An exposed β-strand poses a particular chemical problem: its backbone amides and carbonyls already hydrogen-bond to water, so a binder has to replace that water with well-aligned groups of its own while accommodating the polar and greasy side chains nearby. The target here, the lipopolysaccharide transport periplasmic protein LptA from Stenotrophomonas, offers such a site to a 78-residue minibinder. All the structures and binding effects described are computed, and none is measured.

Target sequence: MTSTELKSVLATILAPATFVSTLAWSDTARAKTADRGQPMIISSDSTNCNVTANGHCHHRGNVEINQGTLEIRADTAEVQKRNSEIHRITFTGRQATLKQQLDDNTWTDARADRIDYKLSDNLVVLTGNYEVRSIQGTTTGQKMVYNVLTGEIRSGGDGTRVRTVIMPKNSHLPNR

Starting binder sequence: MVDDDEVDRRVAELEAYGNRHLARMLRENRAAARAGRKPRSTLVDVPRGDPGLSGEVYDTLEDAVEFVRRYLAYLRAA

Modelled complex:
């Protein structure tokens, strides 16, 4: 019967398009989506809190936040609540560090003098001598705004210099 | 005083749900209690959880276990 052979020919013709579609599915810019549904745990040596609906907590000493693959380390953190929800956390250190997996399961590492996690806006703001490293390269500057839902990054435009080093085809690591 | 067997059960349940950070937190609280040390201050926030689960600060193993019991009950009911 010839009908089965005709179906085989049609399947062969679609193979090149399938290969291109597979390459287009890489989602390298967004923070790991599952992290935002996980419990957030903030640990420190000491904590002083106003526990009201619009209160705040001040955390000091070896501050560590974990939420899924997200890890932030700092000397201090200030948690601000709005309507009984955490709406913003400000981390300060010498420097504060952040690491998180992206949806493509690669890692991003960052450091800055201050990290603001604006949960209500889905933004991470790095302020002061920041550096961000990923498999695609390294970016440094004075202020970066990163949208964790869209992967959009904004830096510069404030009179300060932004430097980006793109990793070449040979994948030697610049920071070893 | 919290029973070691209860901590072991709660850790195993948390790991089965993939909550490795809560499991680690509970282990660290038990280790501090066994050594006679004050555990580190911990704030836990559960996104979109029951209002009784979000933003609590605790400083004792007993409070950490009570939170984990409430959180596991929440997961089972969801």

In the starting model, Ser41, Leu43 and Asp45 of the binder's first strand pair backbone to backbone with target Ser44, Ile42 and Met40. The binder's second helix lies against target Pro39, Ile41, Glu64, Asn66 and Gly68. This sequence is the first working design, and each variant is built from, and compared with, the working design of the moment.

The first variant puts glycine in place of Leu22 and asparagine in place of Ser41, and it ranks far worse. Binder Leu22, in the second helix, had rested on target Pro39 and Ile41, while binder Ser41 paired with target Ser44. The variant cannot be placed reliably on the target, so there are no new contacts to read. Glycine removes a hydrophobic side chain and tends to loosen helices, which may contribute, but the two mutations cannot be separated.

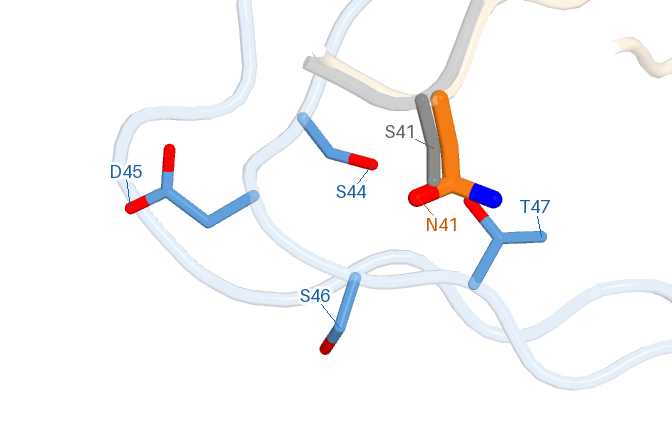
Asparagine in place of binder Ser41 near target Ser44, Asp45, Ser46 and Thr47, with the old side chain gray, the new one orange and target residues blue. Only one of the repeated predictions is pictured each time, with dashes for its possible hydrogen bonds; only those that persist from model to model count as bonds in the text.

Tryptophan in place of Leu43 is predicted to be harmless, ranking about the same. Leucine at this strand position lies against target Ile42 and His59. Tryptophan keeps those contacts and the backbone hydrogen bond, and reaches on to target Cys57, Val79 and Ile86, while binder Ser41 picks up target Ser46. There appears to be room for a large hydrophobic ring, but filling it brings no clear gain, and leucine stays.

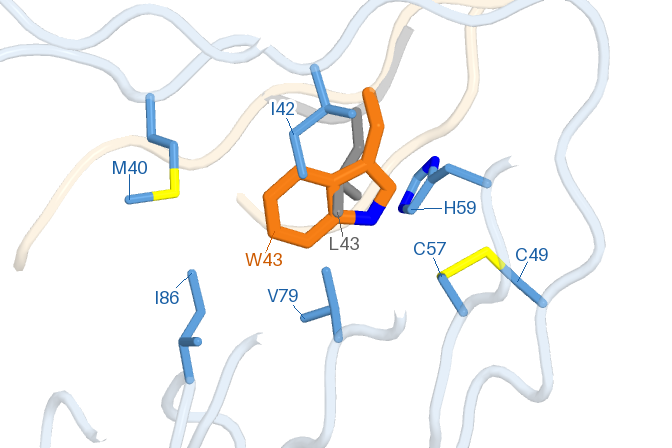
Tryptophan in place of binder Leu43, with target Ile42, Cys57, His59, Val79 and Ile86 among the residues drawn.

With glutamate in place of Arg40, the modelled interaction gets much weaker. From the loop before the first strand, the arginine forms a salt bridge with target Asp45, hydrogen-bonds to the backbone of target Ser43 and Asn62, and lies along target Ser44. Glutamate only grazes those serines. The likely reason is that a shorter, negative side chain cannot donate hydrogen bonds to carbonyls and is repelled by the aspartate.

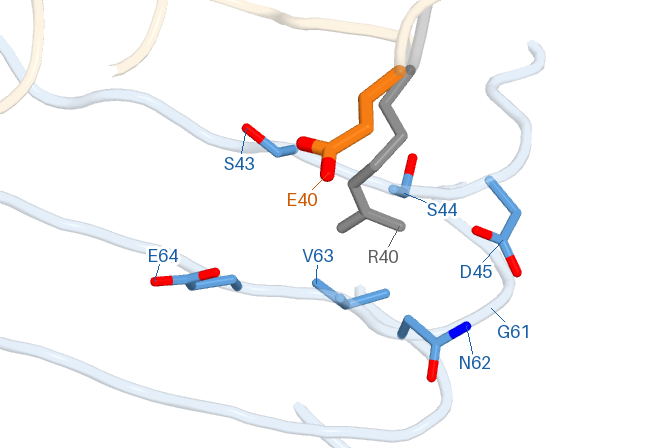
Glutamate in place of binder Arg40, shown with target Ser43 to Asp45 and Gly61 to Glu64.

Next come asparagine in place of Pro47 and alanine in place of Val57, a pair that comes out behind in the prediction. Binder Pro47, in a loop, had leaned on target Gln38, and binder Val57, in the second strand, had lightly touched target Thr47, Cys49 and Cys57. Neither replacement holds a steady contact. Binder Val46 now meets target Pro39, apparently without making up the loss, and either mutation could be responsible.

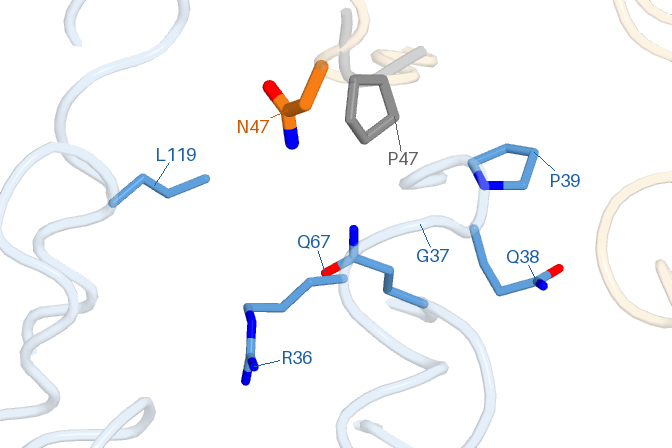
Asparagine in place of binder Pro47, with nearby target residues including Gly37, Gln38 and Pro39.

A variant with alanine in place of Leu43 and proline in place of the binder's Asp45 ranks far worse. The backbone hydrogen bonds from these strand positions to target Ile42 and Met40 disappear. Alanine only skims target Met40 and Ile41, proline has no lasting contact, and binder Val44 and Pro47 let go of target Ile41 and Gln38. Proline lacks an amide hydrogen and fits poorly in a paired strand, so it plausibly peels this segment away, although the smaller alanine may share the blame.

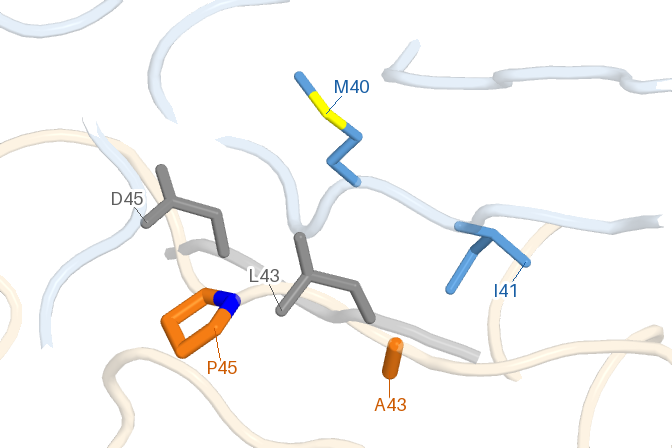
Alanine in place of binder Leu43 and proline in place of binder Asp45 near target Met40 and Ile41, with the old binder laid onto the new pose.

Phenylalanine in place of Leu22, together with proline in place of Leu43, is predicted to be very harmful. Binder Leu22 had covered target Pro39 and Ile41, and binder Leu43 had paired with target Ile42, but now no dependable bound arrangement emerges. A proline in the pairing strand is again a reasonable suspect. Whether the helix would accept phenylalanine alone remains unknown.

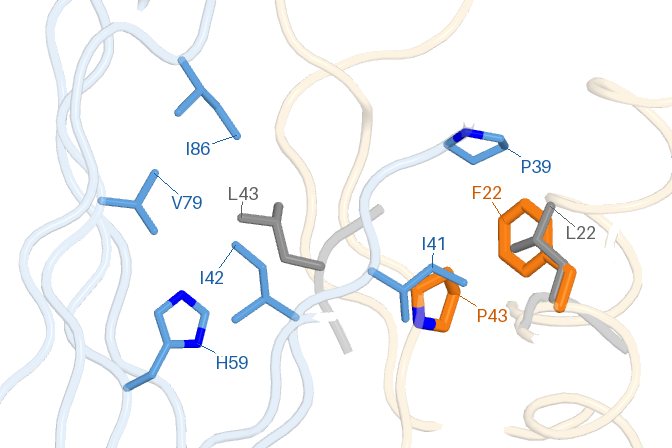
Proline in place of binder Leu43 and phenylalanine in place of binder Leu22, laid onto the earlier design's pose near target Pro39, Ile41, Ile42 and His59.

Valine in place of Tyr71 falls far behind in the prediction. Both side chains reach target Pro39 from the binder's third helix. Elsewhere, binder His21 gains a hydrogen bond to target Asn66 but stops resting on target Gly68, and binder Arg40 no longer lies against target Asn62. These modest shifts do not explain so large a drop. An aromatic ring may cover proline better, or support the binder's fold better than a β-branched valine does.

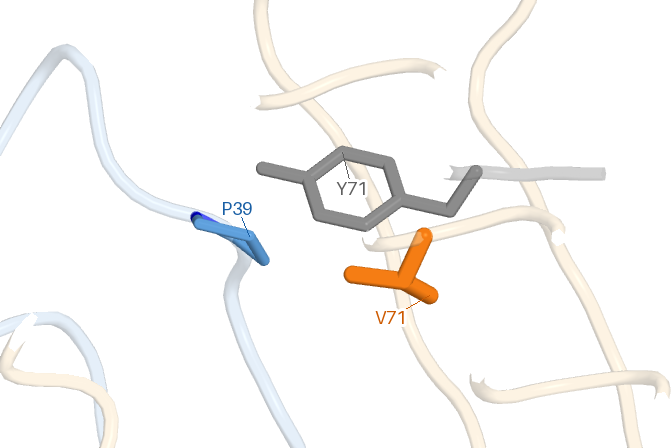
Valine in place of binder Tyr71, beside target Pro39.

Leucine in place of Val57 ranks far worse. Valine had only brushed target Thr47, Cys49 and Cys57, yet with one more carbon the variant has no trustworthy position on the target. Such light contacts do not account for the result. Valine's β-branched shape favors strands, so it may matter to the binder's own structure here.

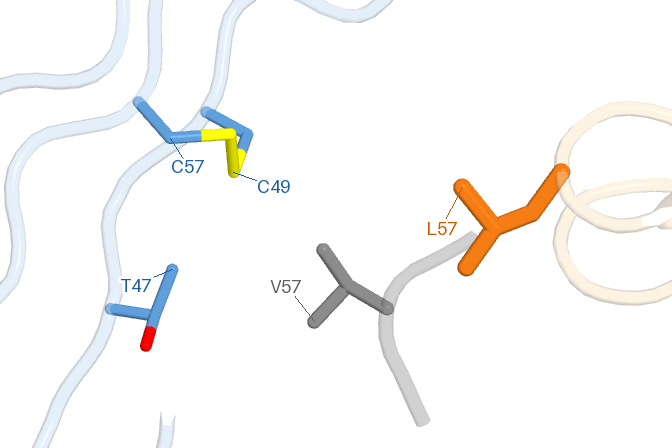
Leucine in place of binder Val57, laid onto the earlier design's pose beside target Thr47, Cys49 and Cys57.

Serine in place of Thr42 leaves the prediction essentially unchanged. Either residue in this first-strand position makes only glancing contact with target Ile41, Ile42 and Ser43. Threonine's extra methyl group therefore seems to contribute little, and the mutation is not carried forward.

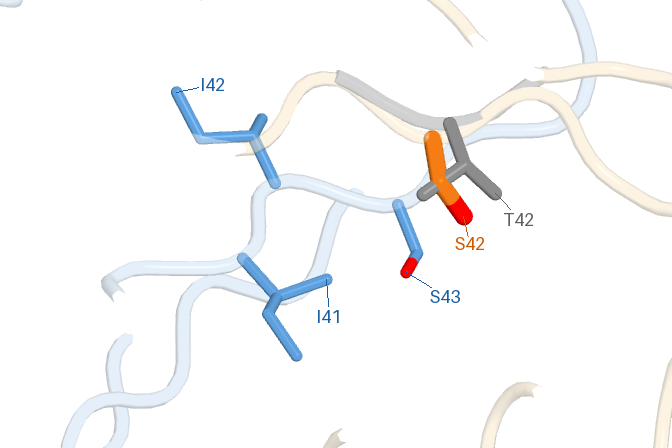
Serine in place of binder Thr42, alongside target Ile41, Ile42 and Ser43.

Combining histidine in place of Arg40 with alanine in place of Leu43 makes the modelled interaction much weaker. Histidine scarcely reaches target Ser44 and Asp45, and the arginine's salt bridge and hydrogen bonds are gone. Alanine keeps its backbone pairing and packing with target Ile42 but loses target His59. Both could cost something, though the glutamate variant suggests that losing the long, positive arginine may be enough.

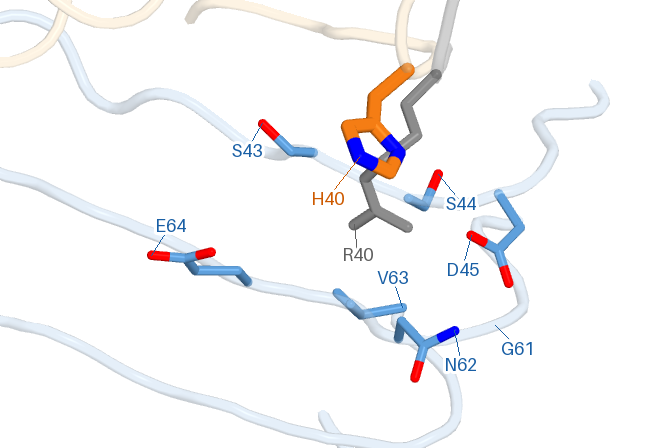
Histidine in place of binder Arg40, shown with target Ser43 to Asp45 and Gly61 to Glu64.

With glutamate in place of Asn19 and tyrosine in place of the binder's Asp45, the variant comes out ahead in the prediction. In the loop before the second helix, asparagine had hardly met target Gln38 and Pro39, whereas glutamate settles against that proline. Tyrosine retains the aspartate's backbone bond to target Met40 and its contact with target Ile86, and adds packing against target Met40 and Glu85 and a hydrogen bond to that glutamate. A ring plausibly suits this partly greasy, partly acidic patch better than a carboxylate, but neither mutation is tested alone. Both enter the working design.

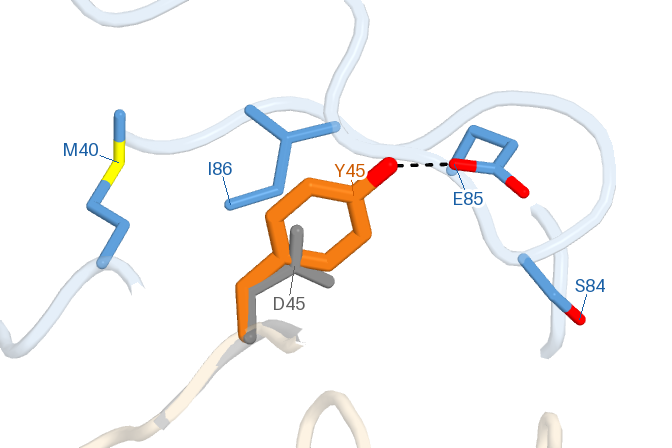
Tyrosine in place of binder Asp45, with target Met40, Ser84, Glu85 and Ile86.

Proline in place of Arg20 plus tyrosine in place of Val57 ranks worse than this new working design. Binder Arg20, early in the second helix, had hydrogen-bonded to the backbone of target Gly68, and proline keeps no stable contact. Where valine had grazed target Thr47 and Cys49, tyrosine presses on both and on target Cys57 and His59, hydrogen-bonding to the histidine. Binder Arg40 also gains a hydrogen bond to target Ser43. Added contacts evidently do not guarantee a better prediction, and the cost could lie with either mutation.

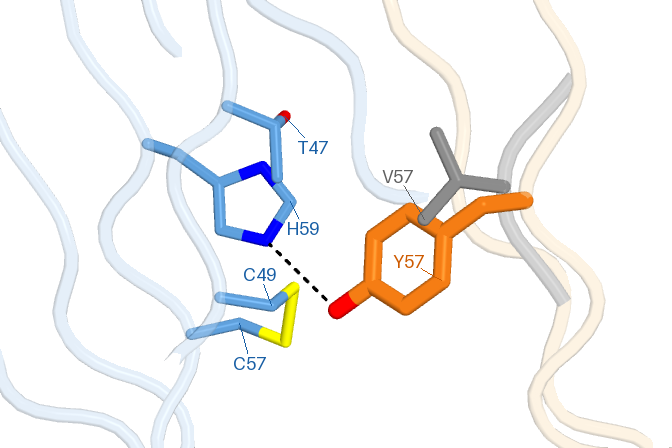
Tyrosine in place of binder Val57, with target Thr47, Cys49, Cys57 and His59.

Phenylalanine in place of Ala64 is predicted to be helpful. Neither residue at this third-helix position has a steady contact with the target, so the effect is presumably indirect. Binder Met25 now meets target Ile41 and binder Pro47 meets target Gly37, while binder His21 loses its packing against target Gly68 and binder Tyr45 its hydrogen bond to target Glu85. The larger side chain may fill space within the binder and adjust how its binding face is presented. The working design takes up this mutation.

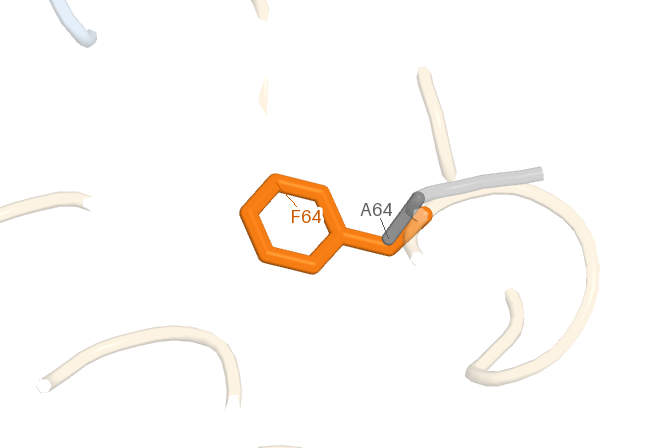
Phenylalanine in place of binder Ala64, with no target residue close enough to be drawn.

Alanine in place of Val57, now on its own, makes the modelled interaction much weaker. In the working design the valine sits against target Thr47, a contact alanine does not maintain. Binder Arg40 also loses a hydrogen bond to the backbone of target Gly61 and binder Pro47 leaves target Gly37, although binder His21 regains its packing against target Gly68. Since both alanine and leucine do poorly here, valine's particular shape and strand preference seem a better explanation than bulk alone.

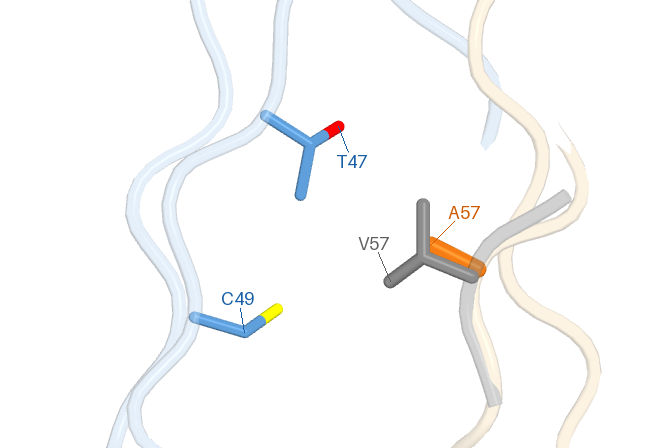
Alanine in place of binder Val57, next to target Thr47 and Cys49.

Aspartate in place of Arg48 ranks about level with the working design. This loop position has no persistent target contact with either side chain, which probably explains why reversing its charge is tolerated. The hydrogen bond from binder Tyr45 to target Glu85 returns without evident benefit, and the mutation is not kept.

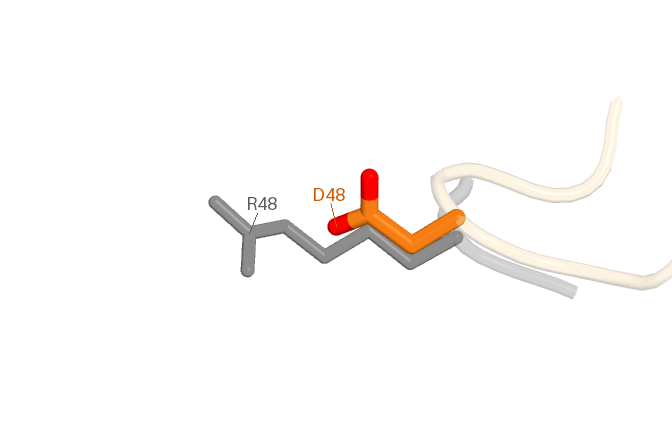
Aspartate in place of binder Arg48, with no target residue near enough to be shown.

The best design overall thus carries glutamate in place of Asn19, tyrosine in place of Asp45 and phenylalanine in place of Ala64. It ranks far better than the starting binder, and its interface is predicted with confidence.

Final binder sequence: MVDDDEVDRRVAELEAYGERHLARMLRENRAAARAGRKPRSTLVYVPRGDPGLSGEVYDTLEDFVEFVRRYLAYLRAA

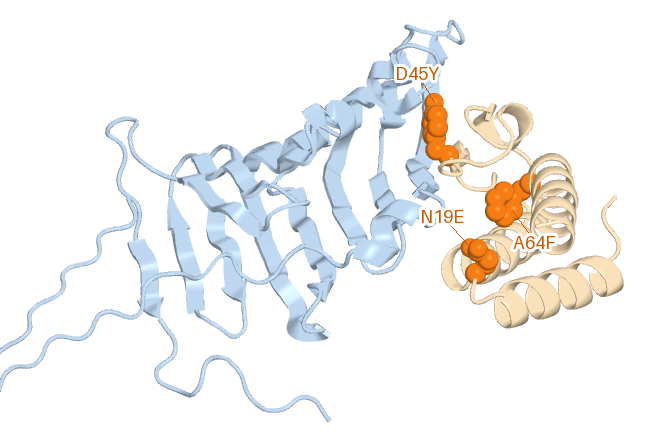
The whole final complex, with the target pale blue, the binder pale orange and the side chains that differ from the start as orange spheres.

Against this target, the predictions favor a binder strand whose positions 41, 43 and 45 pair with the backbone of target Ser44, Ile42 and Met40. Just before it, they favor arginine at binder position 40, where it can reach both target Asp45 and nearby backbone carbonyls. Binder position 43 suits a sizeable hydrophobic side chain, with leucine and tryptophan about equal, and tyrosine at 45 is favored in company with glutamate at 19. Around the strand, the preferred binder keeps valine at 57 beside target Thr47, tyrosine at 71 against target Pro39, and phenylalanine at 64, away from direct contact. Its Leu22, Met25 and Val44 cover target Ile41, and its His21 and Arg24 engage target Gly68, Asn66 and Glu64, though no variant isolates their contributions.

The predictions argue against replacing binder Arg40, exchanging Val57 for alanine or leucine, or shrinking Tyr71 to valine. They also disfavor proline in the pairing strand and changes to binder Arg20, Leu22 or Pro47, though only on the evidence of double mutations. Serine at binder position 42 and aspartate at 48 make little predicted difference, so those positions appear to offer more freedom.